Interviewer: A lysine in a helical stretch, right beside a leucine, stands out at this site on ribosomal protein L5 from Lactococcus. The binder is a nanobody, and both chains are numbered sequentially, without antibody numbering.

Target: MIKIPINATKLLGSKVTVDKTIEPVAPRAGVESGYTKYSATSPLQPQGFELRVPNGKGAKPTRRQEVVLTDVTVAYVRNRTPKGKYSQEYVVYAEALKLA

Starting design: QVQLVESGGGLVQAGGSLRLSCAASGFTINGYTIAWYRQAPGKEREWVAAIPTLFDITKYADSVKGRFTISRDNAKNTVYLQMNSLKPEDTAVYYCYVYDGGDYWGQGTQVTVSA

Co-folded model of the target and the binder:
Amino acid sequence: MIKIPINATKLLGSKVTVDKTIEPVAPRAGVESGYTKYSATSPLQPQGFELRVPNGKGAKPTRRQEVVLTDVTVAYVRNRTPKGKYSQEYVVYAEALKLA
Amino acid sequence: QVQLVESGGGLVQAGGSLRLSCAASGFTINGYTIAWYRQAPGKEREWVAAIPTLFDITKYADSVKGRFTISRDNAKNTVYLQMNSLKPEDTAVYYCYVYDGGDYWGQGTQVTVSA
Repeated sequence: MIKIPINATKLLGSKVTVDKTIEPVAPRAGVESGYTKYSATSPLQPQGFELRVPNGKGAKPTRRQEVVLTDVTVAYVRNRTPKGKYSQEYVVYAEALKLA
Repeated sequence: QVQLVESGGGLVQAGGSLRLSCAASGFTINGYTIAWYRQAPGKEREWVAAIPTLFDITKYADSVKGRFTISRDNAKNTVYLQMNSLKPEDTAVYYCYVYDGGDYWGQGTQVTVSA
């Protein structure tokens, strides 16, 4: 997966809110380090987006918690819908997460 | 200095179409998420659509999905909102919005949809 560095506030706006933790993902040797998936929103993305943060890299937000992200990257993801078609989405990665 | 100027609003019958423009100056839109918001009389401003810069992946509020299309023209430094199948409940002042160290809103353009 190709991750592209991006300015977080230009992409998301002034703040990011973690709505909930979705699930932790265990590391896969030779593929990727472990991370935790969050459901998050921001002023420029209020419909929500998936946020991924490496395990052990930052605070653990509570529900509907404002956070600060560091070293944000985005990756393009193609997901199969229930009707067998593909949708295009992006996933936001951050190297660390701090409570605001 | 960052500026956003909306245009293209007007009066239209239900079922009709309008195309709004958001002309940006003082920055290049390539690198920013540009969003459309709207505000009907007596209501809070609500998000309508956004176009993030990197992937041309567009996002829409559920109330406008399938009817509205956001797009951009980087050469003209302009973002568009194509509004089809308009309904009276789409009546509002439409604003474009960007964040760059601060909140920047356009002056707004009035869209009025008559029954």

How do they meet?

Designer: All structures and binding effects here are inferred by computation, not observed. The binder's CDR1 lies against that pair, the target's Lys10 and Leu11. CDR2 covers a largely hydrophobic patch including the target's Ile4, Ile6, Val74, Tyr76 and Tyr90. CDR3 reaches the target's Gly13 and Ser14, and the framework meets its loop from Pro43 to Gln47. Changes are always to the binder, and each design is compared with the working design, the best so far.

Interviewer: Take p.Leu54Ile + p.Phe55Trp + p.Lys59Ser, in CDR2. Leu54 touches the target's Ile6, Phe55 its Ile4, Val74, Tyr76 and Tyr90, and Lys59 forms a salt bridge with its Glu89. What happens?

Designer: The combination is predicted to be neutral, so the starting design stays. Ile54 keeps its contact, while Trp55 trades the target's tyrosines for Ala75. Ser59 gives up the salt bridge but hydrogen-bonds to the target's Gln45 and touches Gln47. Gains and losses may cancel.

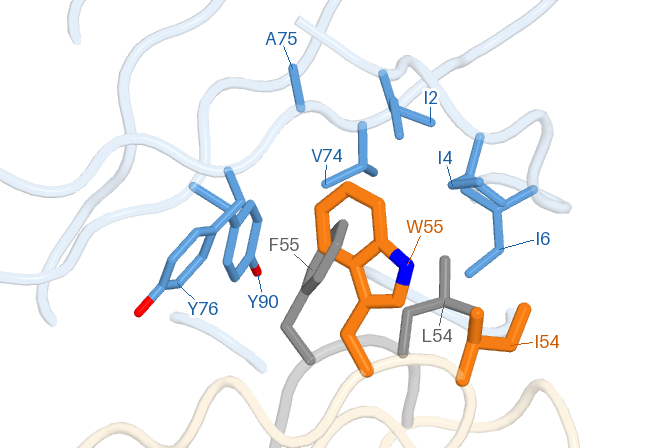
The changes p.Leu54Ile + p.Phe55Trp near the target's Ile6, Val74 and Tyr76, with old side chains gray, new ones orange and target residues blue. These views use one predicted model apiece and draw its polar contacts as dashes; only those that persist from model to model count as bonds in the text.

Interviewer: What about p.Phe55Ile + p.Tyr99Asp? Phe55 sits in that hydrophobic patch, and Tyr99 in CDR3 rests against the target's Thr9, Gly13 and Ser14.

Designer: Computed binding goes up sharply, making this the working design. Ile55 reaches the target's Leu11 while keeping Val74, Tyr76 and Tyr90. Asp99 hydrogen-bonds to both backbone and side chain of the target's Ser14. A carboxylate plausibly suits this polar loop better than a ring, though either change could drive the gain.

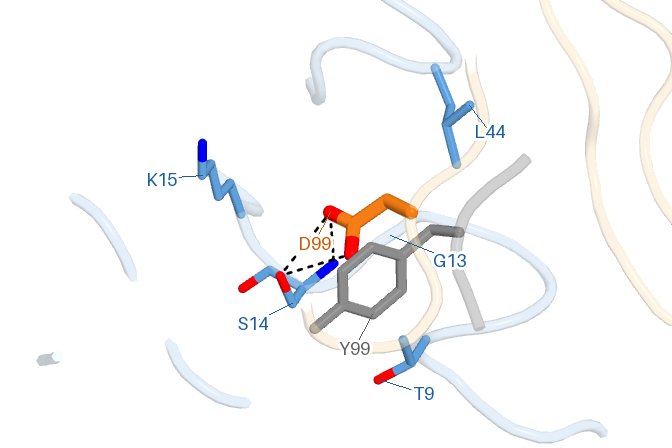
The change p.Tyr99Asp beside the target's Gly13, Ser14 and Lys15.

Interviewer: Pro52 in CDR2 only grazes the target's Leu11. How does p.Pro52Leu do?

Designer: Computed binding is essentially unchanged, and proline stays. Leu52 contacts the target's Leu11, Gln45 and Tyr90, but the binder's Thr33 and Thr53 lose some contact with the helix. The added bulk seems only to redistribute the packing.

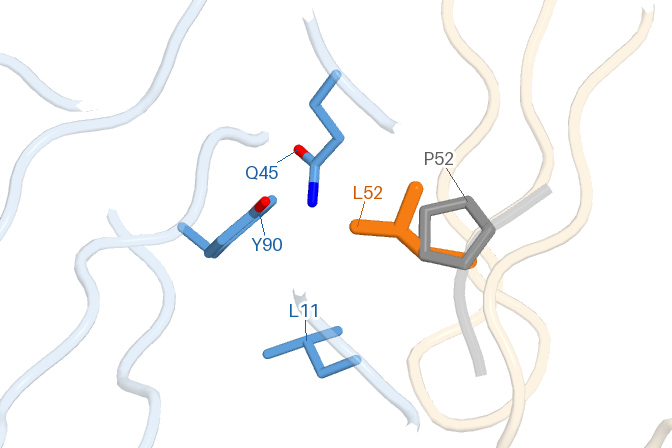
The change p.Pro52Leu with the target's Leu11, Gln45 and Tyr90.

Interviewer: Thr33 in CDR1 hydrogen-bonds to the backbone of the target's Lys10 and Leu11, and touches Leu11 and Leu44. And with p.Thr33Val?

Designer: That is predicted to be strongly deleterious, and no reliable binding pose emerges. Valine is nearly threonine's shape, with a methyl replacing the hydroxyl, so the likely cause is losing the hydroxyl's bonds to the target backbone.

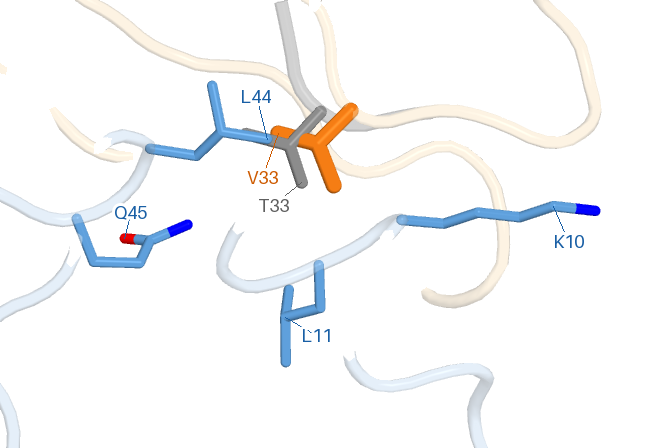
The change p.Thr33Val near the target's Lys10, Leu11 and Leu44.

Interviewer: Gly31, also in CDR1, just brushes the target's Lys10. What comes of p.Gly31Gln?

Designer: It is expected to enhance affinity, and joins the working design. Gln31 still only brushes that lysine. The binder's Trp47 gains a hydrogen bond to the target's Leu44 backbone, but that also appears in the neutral Leu52 design, so the contacts don't explain the gain.

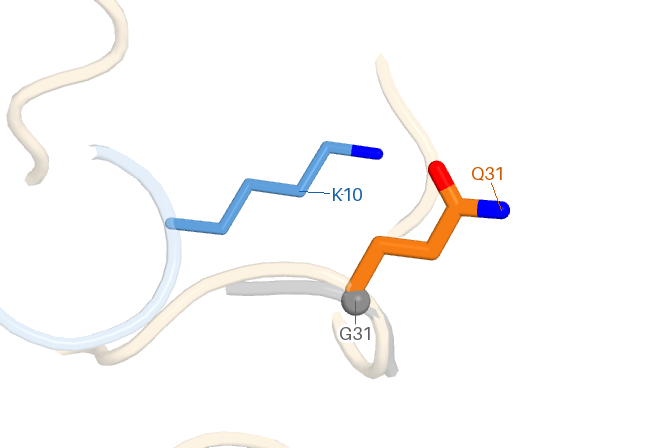
The change p.Gly31Gln beside the target's Lys10.

Interviewer: Consider p.Tyr32Ser + p.Ile55Leu + p.Tyr97Ser. Tyr32 lies against the target's Lys10, Ile55 against its Leu11 and the hydrophobic patch, and Tyr97 in CDR3 against its Pro43 and Leu44.

Designer: Computed binding goes down steeply, with no dependable placement of the binder. Swapping aromatic rings for serines probably strips away packing surface, but no single change can be blamed.

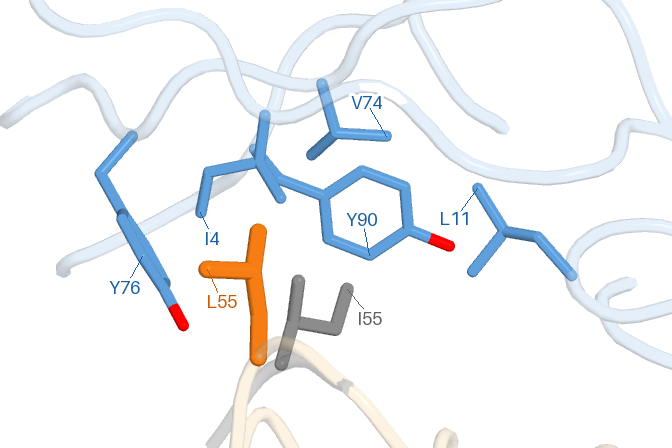
The change p.Ile55Leu, laid onto the earlier design's pose, near the target's Leu11, Val74, Tyr76 and Tyr90.

Interviewer: And p.Gln31Tyr + p.Thr33Lys? Gln31 skims the target's Lys10, while Thr33 bonds to the helix backbone.

Designer: The pair is expected to reduce affinity greatly, and the pose becomes uncertain. Lysine is long, charged and lacks the hydroxyl, so it probably cannot stand in for Thr33. The effect of Tyr31 can't be separated out.

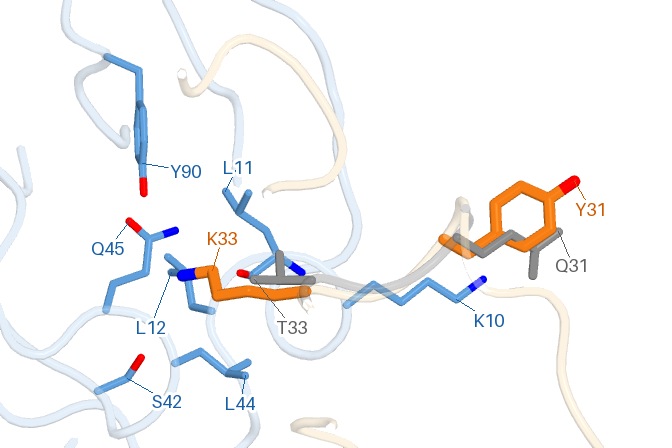
The changes p.Gln31Tyr + p.Thr33Lys, laid onto the earlier design's pose, near the target's Lys10, Leu11 and Leu44.

Interviewer: How about p.Gln31Leu + p.Pro52Glu? Gln31 has that light contact with the target's Lys10, and Pro52 is at the edge of its Leu11 and Gln45.

Designer: This is predicted to be highly deleterious, leaving no trustworthy arrangement of the complex. Since leucine is tolerated at 52, burying a charge beside the target's Leu11 is a plausible cause, though Leu31 may contribute.

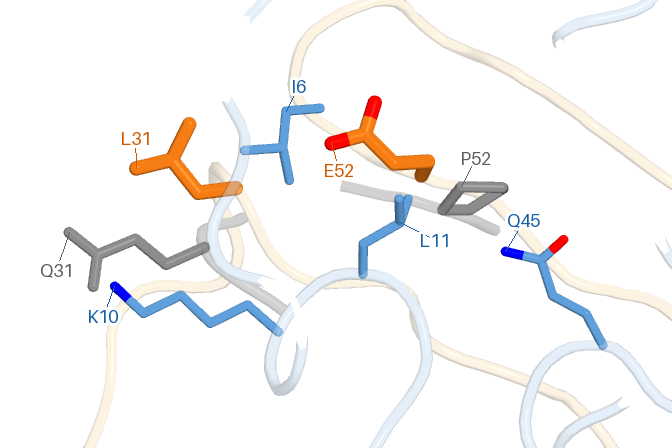
The changes p.Gln31Leu + p.Pro52Glu near the target's Lys10, Leu11 and Gln45.

Interviewer: Take p.Leu54Tyr + p.Ile55Leu. Leu54 meets the target's Ile6, and Ile55 its Leu11, Val74, Tyr76 and Tyr90.

Designer: Computed binding goes down a long way. Tyr54 adds contact with the target's Leu11 and a hydrogen bond to its Asn7 backbone. However, Leu55 loses the target's Val74, and the binder's Ile57 loses Tyr90. The larger ring or the shifted branch point may unseat CDR2 from the patch.

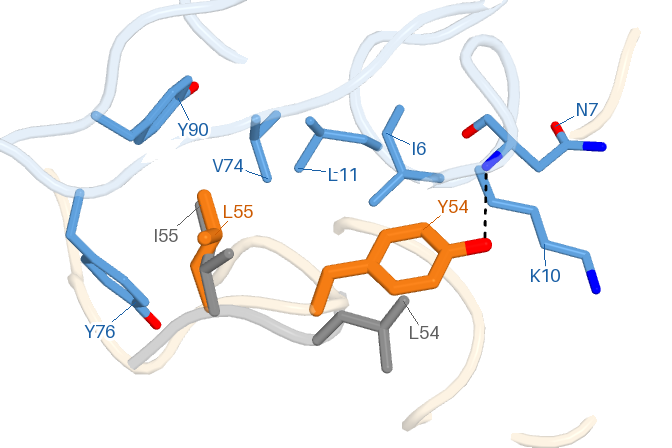
The changes p.Leu54Tyr + p.Ile55Leu among the target's Ile6, Asn7, Leu11 and Val74.

Interviewer: In the working design, Asp99 bonds to the target's Ser14 and also forms a salt bridge with its Lys15. What does p.Asp99Glu do?

Designer: It is expected to reduce affinity. Glu99 keeps the bonds to the target's Ser14 and touches Lys15 and Leu44, but the salt bridge disappears. The extra methylene probably leaves the charge less well placed.

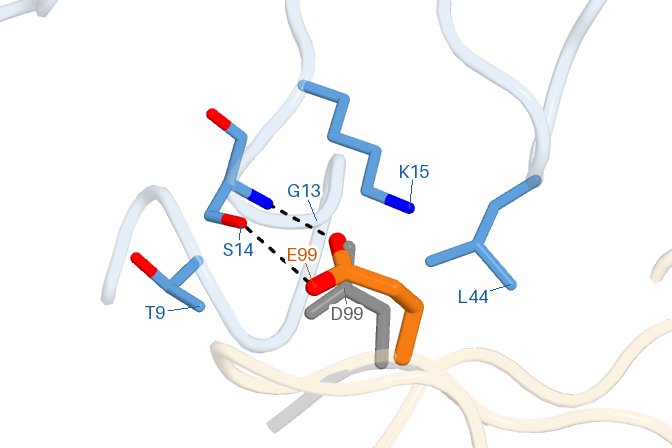
The change p.Asp99Glu with the target's Ser14, Lys15 and Leu44.

Interviewer: The ring of Tyr32 rests on the target's Lys10. What is the result of p.Tyr32Asp?

Designer: Computed binding goes down. Asp32 forms a salt bridge with that lysine, as does the binder's Asp100. Exposed charge pairs compete with water, and here they seem worth less than a ring lying along the lysine's hydrocarbon stem.

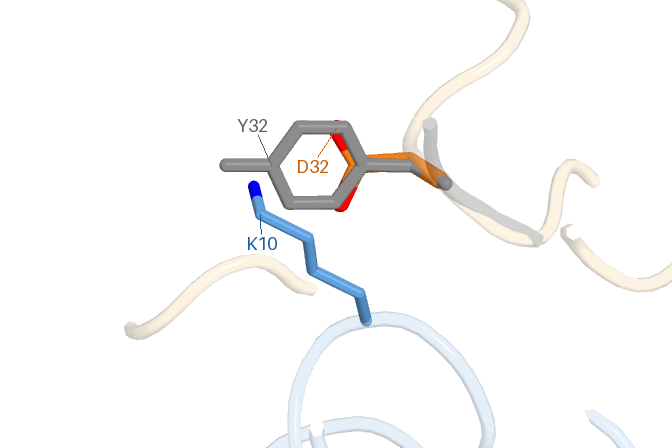
The change p.Tyr32Asp beside the target's Lys10.

Interviewer: What of p.Thr33Ile + p.Pro52Asn + p.Ile55Met? Thr33 bonds to the target's helix, Pro52 grazes its Leu11 and Gln45, and Ile55 sits in the hydrophobic patch.

Designer: The set is predicted to be severely deleterious, and the binder finds no convincing position. Isoleucine, like valine, removes the hydroxyl at 33. That could suffice, so little can be concluded about the other changes.

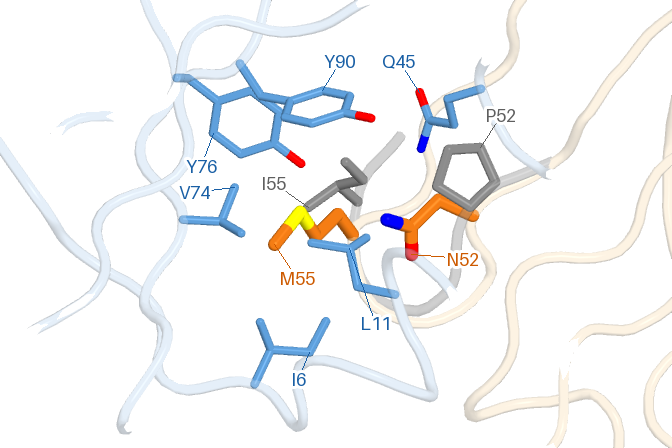
The changes p.Pro52Asn + p.Ile55Met, laid onto the earlier design's pose, near the target's Leu11, Gln45 and Tyr90.

Interviewer: Consider p.Thr33Met + p.Ile57Met + p.Asp99Leu. Thr33 holds the target's helix backbone, Asp99 its Ser14 and Lys15, and Ile57 in CDR2 contacts its Tyr76, Gln88, Glu89 and Tyr90.

Designer: A large drop in computed binding follows, with no reliable pose. Hydrophobic side chains at 33 and 99 cannot make the original polar bonds, which likely matters. The role of Met57 is unresolved.

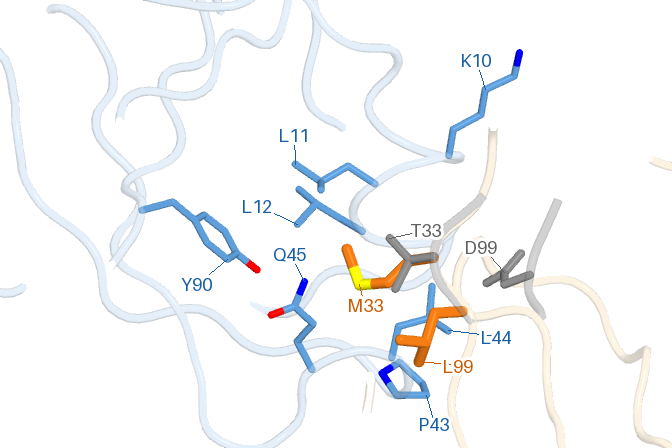
The changes p.Thr33Met + p.Asp99Leu, laid onto the earlier design's pose, with the target's Lys10, Leu11 and Leu44.

Interviewer: Ala35 in CDR1 and Asp100 in CDR3 make only glancing contact, with the target's Leu44 and Thr9 respectively. How does p.Ala35Ser + p.Asp100Ser fare?

Designer: It is expected to reduce affinity sharply, and the complex can't be placed with confidence. Such faint contacts don't account for that.

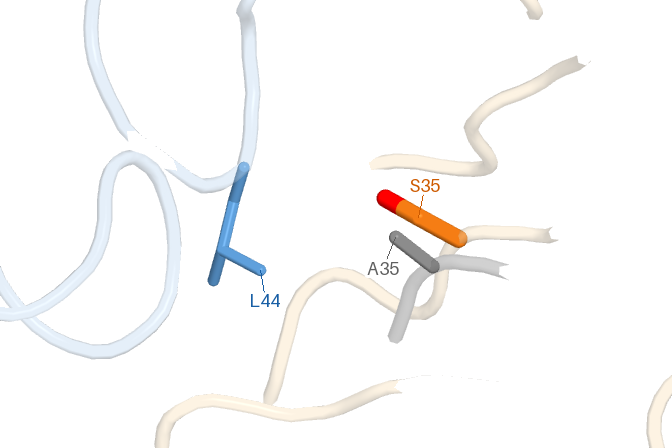
The change p.Ala35Ser near the target's Leu44.

Interviewer: And p.Thr53Ile + p.Asp103Asn? Thr53 in CDR2 lies against the target's Lys10 and Leu11, and Asp103 in CDR3 forms a salt bridge with its Lys15.

Designer: Computed binding goes down heavily. Ile53 adds the target's Ile6, while the binder's Ile55 trades Leu11 for Ile6. Asn103 has no steady target contact. The lost charge pair and the rearranged CDR2 packing are both plausible causes.

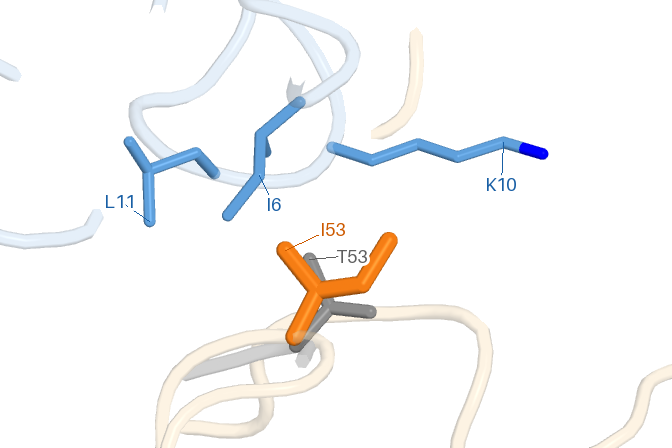
The change p.Thr53Ile with the target's Ile6, Lys10 and Leu11.

Interviewer: Take p.Thr53Val + p.Ile57Tyr + p.Asp99Gly. Thr53 touches the target's helix, Ile57 its strands around Tyr76 and Tyr90, and Asp99 its Ser14 and Lys15.

Designer: That is predicted to be strongly deleterious, with no credible pose. Glycine removes the carboxylate at 99, and tyrosine may crowd the strands, but their shares can't be told apart from that of Val53.

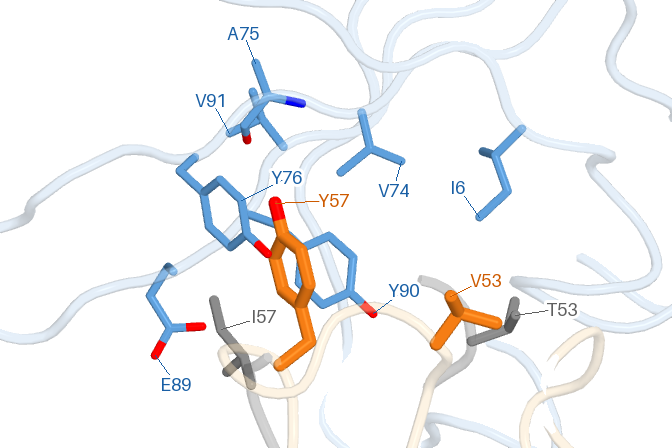
The changes p.Thr53Val + p.Ile57Tyr, laid onto the earlier design's pose, near the target's Ile6, Tyr76 and Tyr90.

Interviewer: What about p.Tyr32Trp + p.Leu54Val + p.Asp100Gln? Tyr32 rests on the target's Lys10, Leu54 on its Ile6, and Asp100 skims its Thr9.

Designer: Together they are predicted to be beneficial, and all enter the working design. Trp32 spans the target's Thr9 and Lys10, Val54 meets both Ile4 and Ile6, and Gln100 remains peripheral. Broader packing probably helps, though no change is isolated.

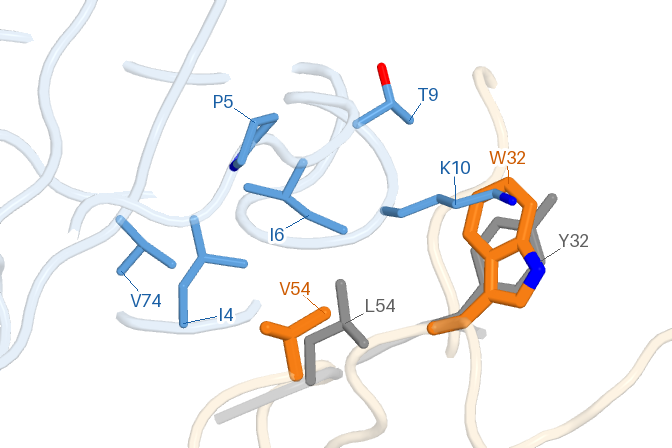
The changes p.Tyr32Trp + p.Leu54Val near the target's Ile4, Ile6, Thr9 and Lys10.

Interviewer: And p.Trp32Tyr + p.Thr33Ser + p.Asp99Tyr? Trp32 covers the target's Thr9 and Lys10, Thr33 bonds to its helix backbone, and Asp99 to its Ser14 and Lys15.

Designer: Computed binding goes down by a wide margin. Ser33 preserves the hydrogen bonds, consistent with the hydroxyl's importance. But Tyr32 loses the target's Thr9, and Tyr99 makes neither the Ser14 bonds nor the Lys15 salt bridge. Those losses are the likelier explanation, though serine isn't cleared.

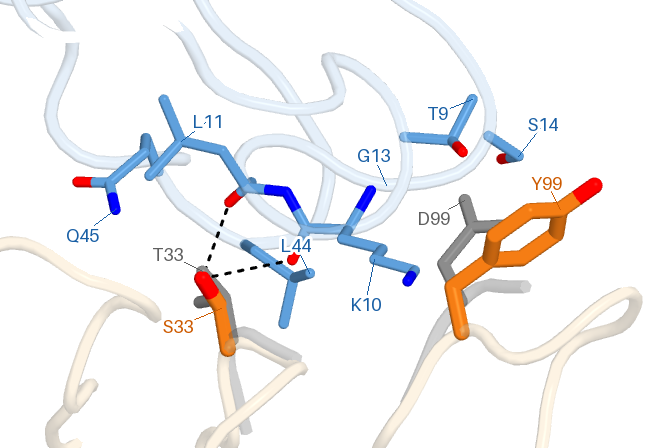
The changes p.Thr33Ser + p.Asp99Tyr with the target's Lys10, Leu11, Gly13 and Ser14.

Interviewer: Which design is best overall?

Designer: The one carrying p.Gly31Gln + p.Tyr32Trp + p.Leu54Val + p.Phe55Ile + p.Tyr99Asp + p.Asp100Gln. Its computed binding is far above the start, and its interface is confidently predicted.

Final design: QVQLVESGGGLVQAGGSLRLSCAASGFTINQWTIAWYRQAPGKEREWVAAIPTVIDITKYADSVKGRFTISRDNAKNTVYLQMNSLKPEDTAVYYCYVDQGGDYWGQGTQVTVSA

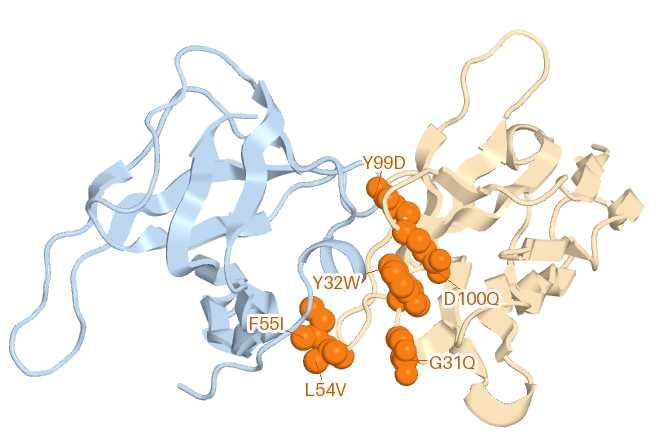
The whole final complex, with the target pale blue, the binder pale orange and side chains that differ from the start as orange spheres.

Interviewer: So what does this target want from a binder?

Designer: At the target's helix, the predictions favor threonine at binder position 33, bonding to the Lys10 and Leu11 backbone, and a large aromatic at 32 along Lys10. Glutamine is preferred to glycine at 31, for unclear reasons.

On the target's hydrophobic patch, they favor compact, branched side chains: the binder's Val54, Ile55 and Ile57. At the target's Ser14 and Lys15, they favor the short carboxylate of the binder's Asp99, with Asp103 alongside. The binder's Tyr37, Trp47 and Tyr97 hold the target's loop around Leu44 and Lys59 pairs with its Glu89, though none is changed on its own.

The predictions argue against removing the hydroxyl at 33, trading the ring at 32 for an acid, or lengthening or removing the acid at 99. They also suggest caution with a charge at 52 or more bulk at 53 and 54, although that evidence comes from combined changes.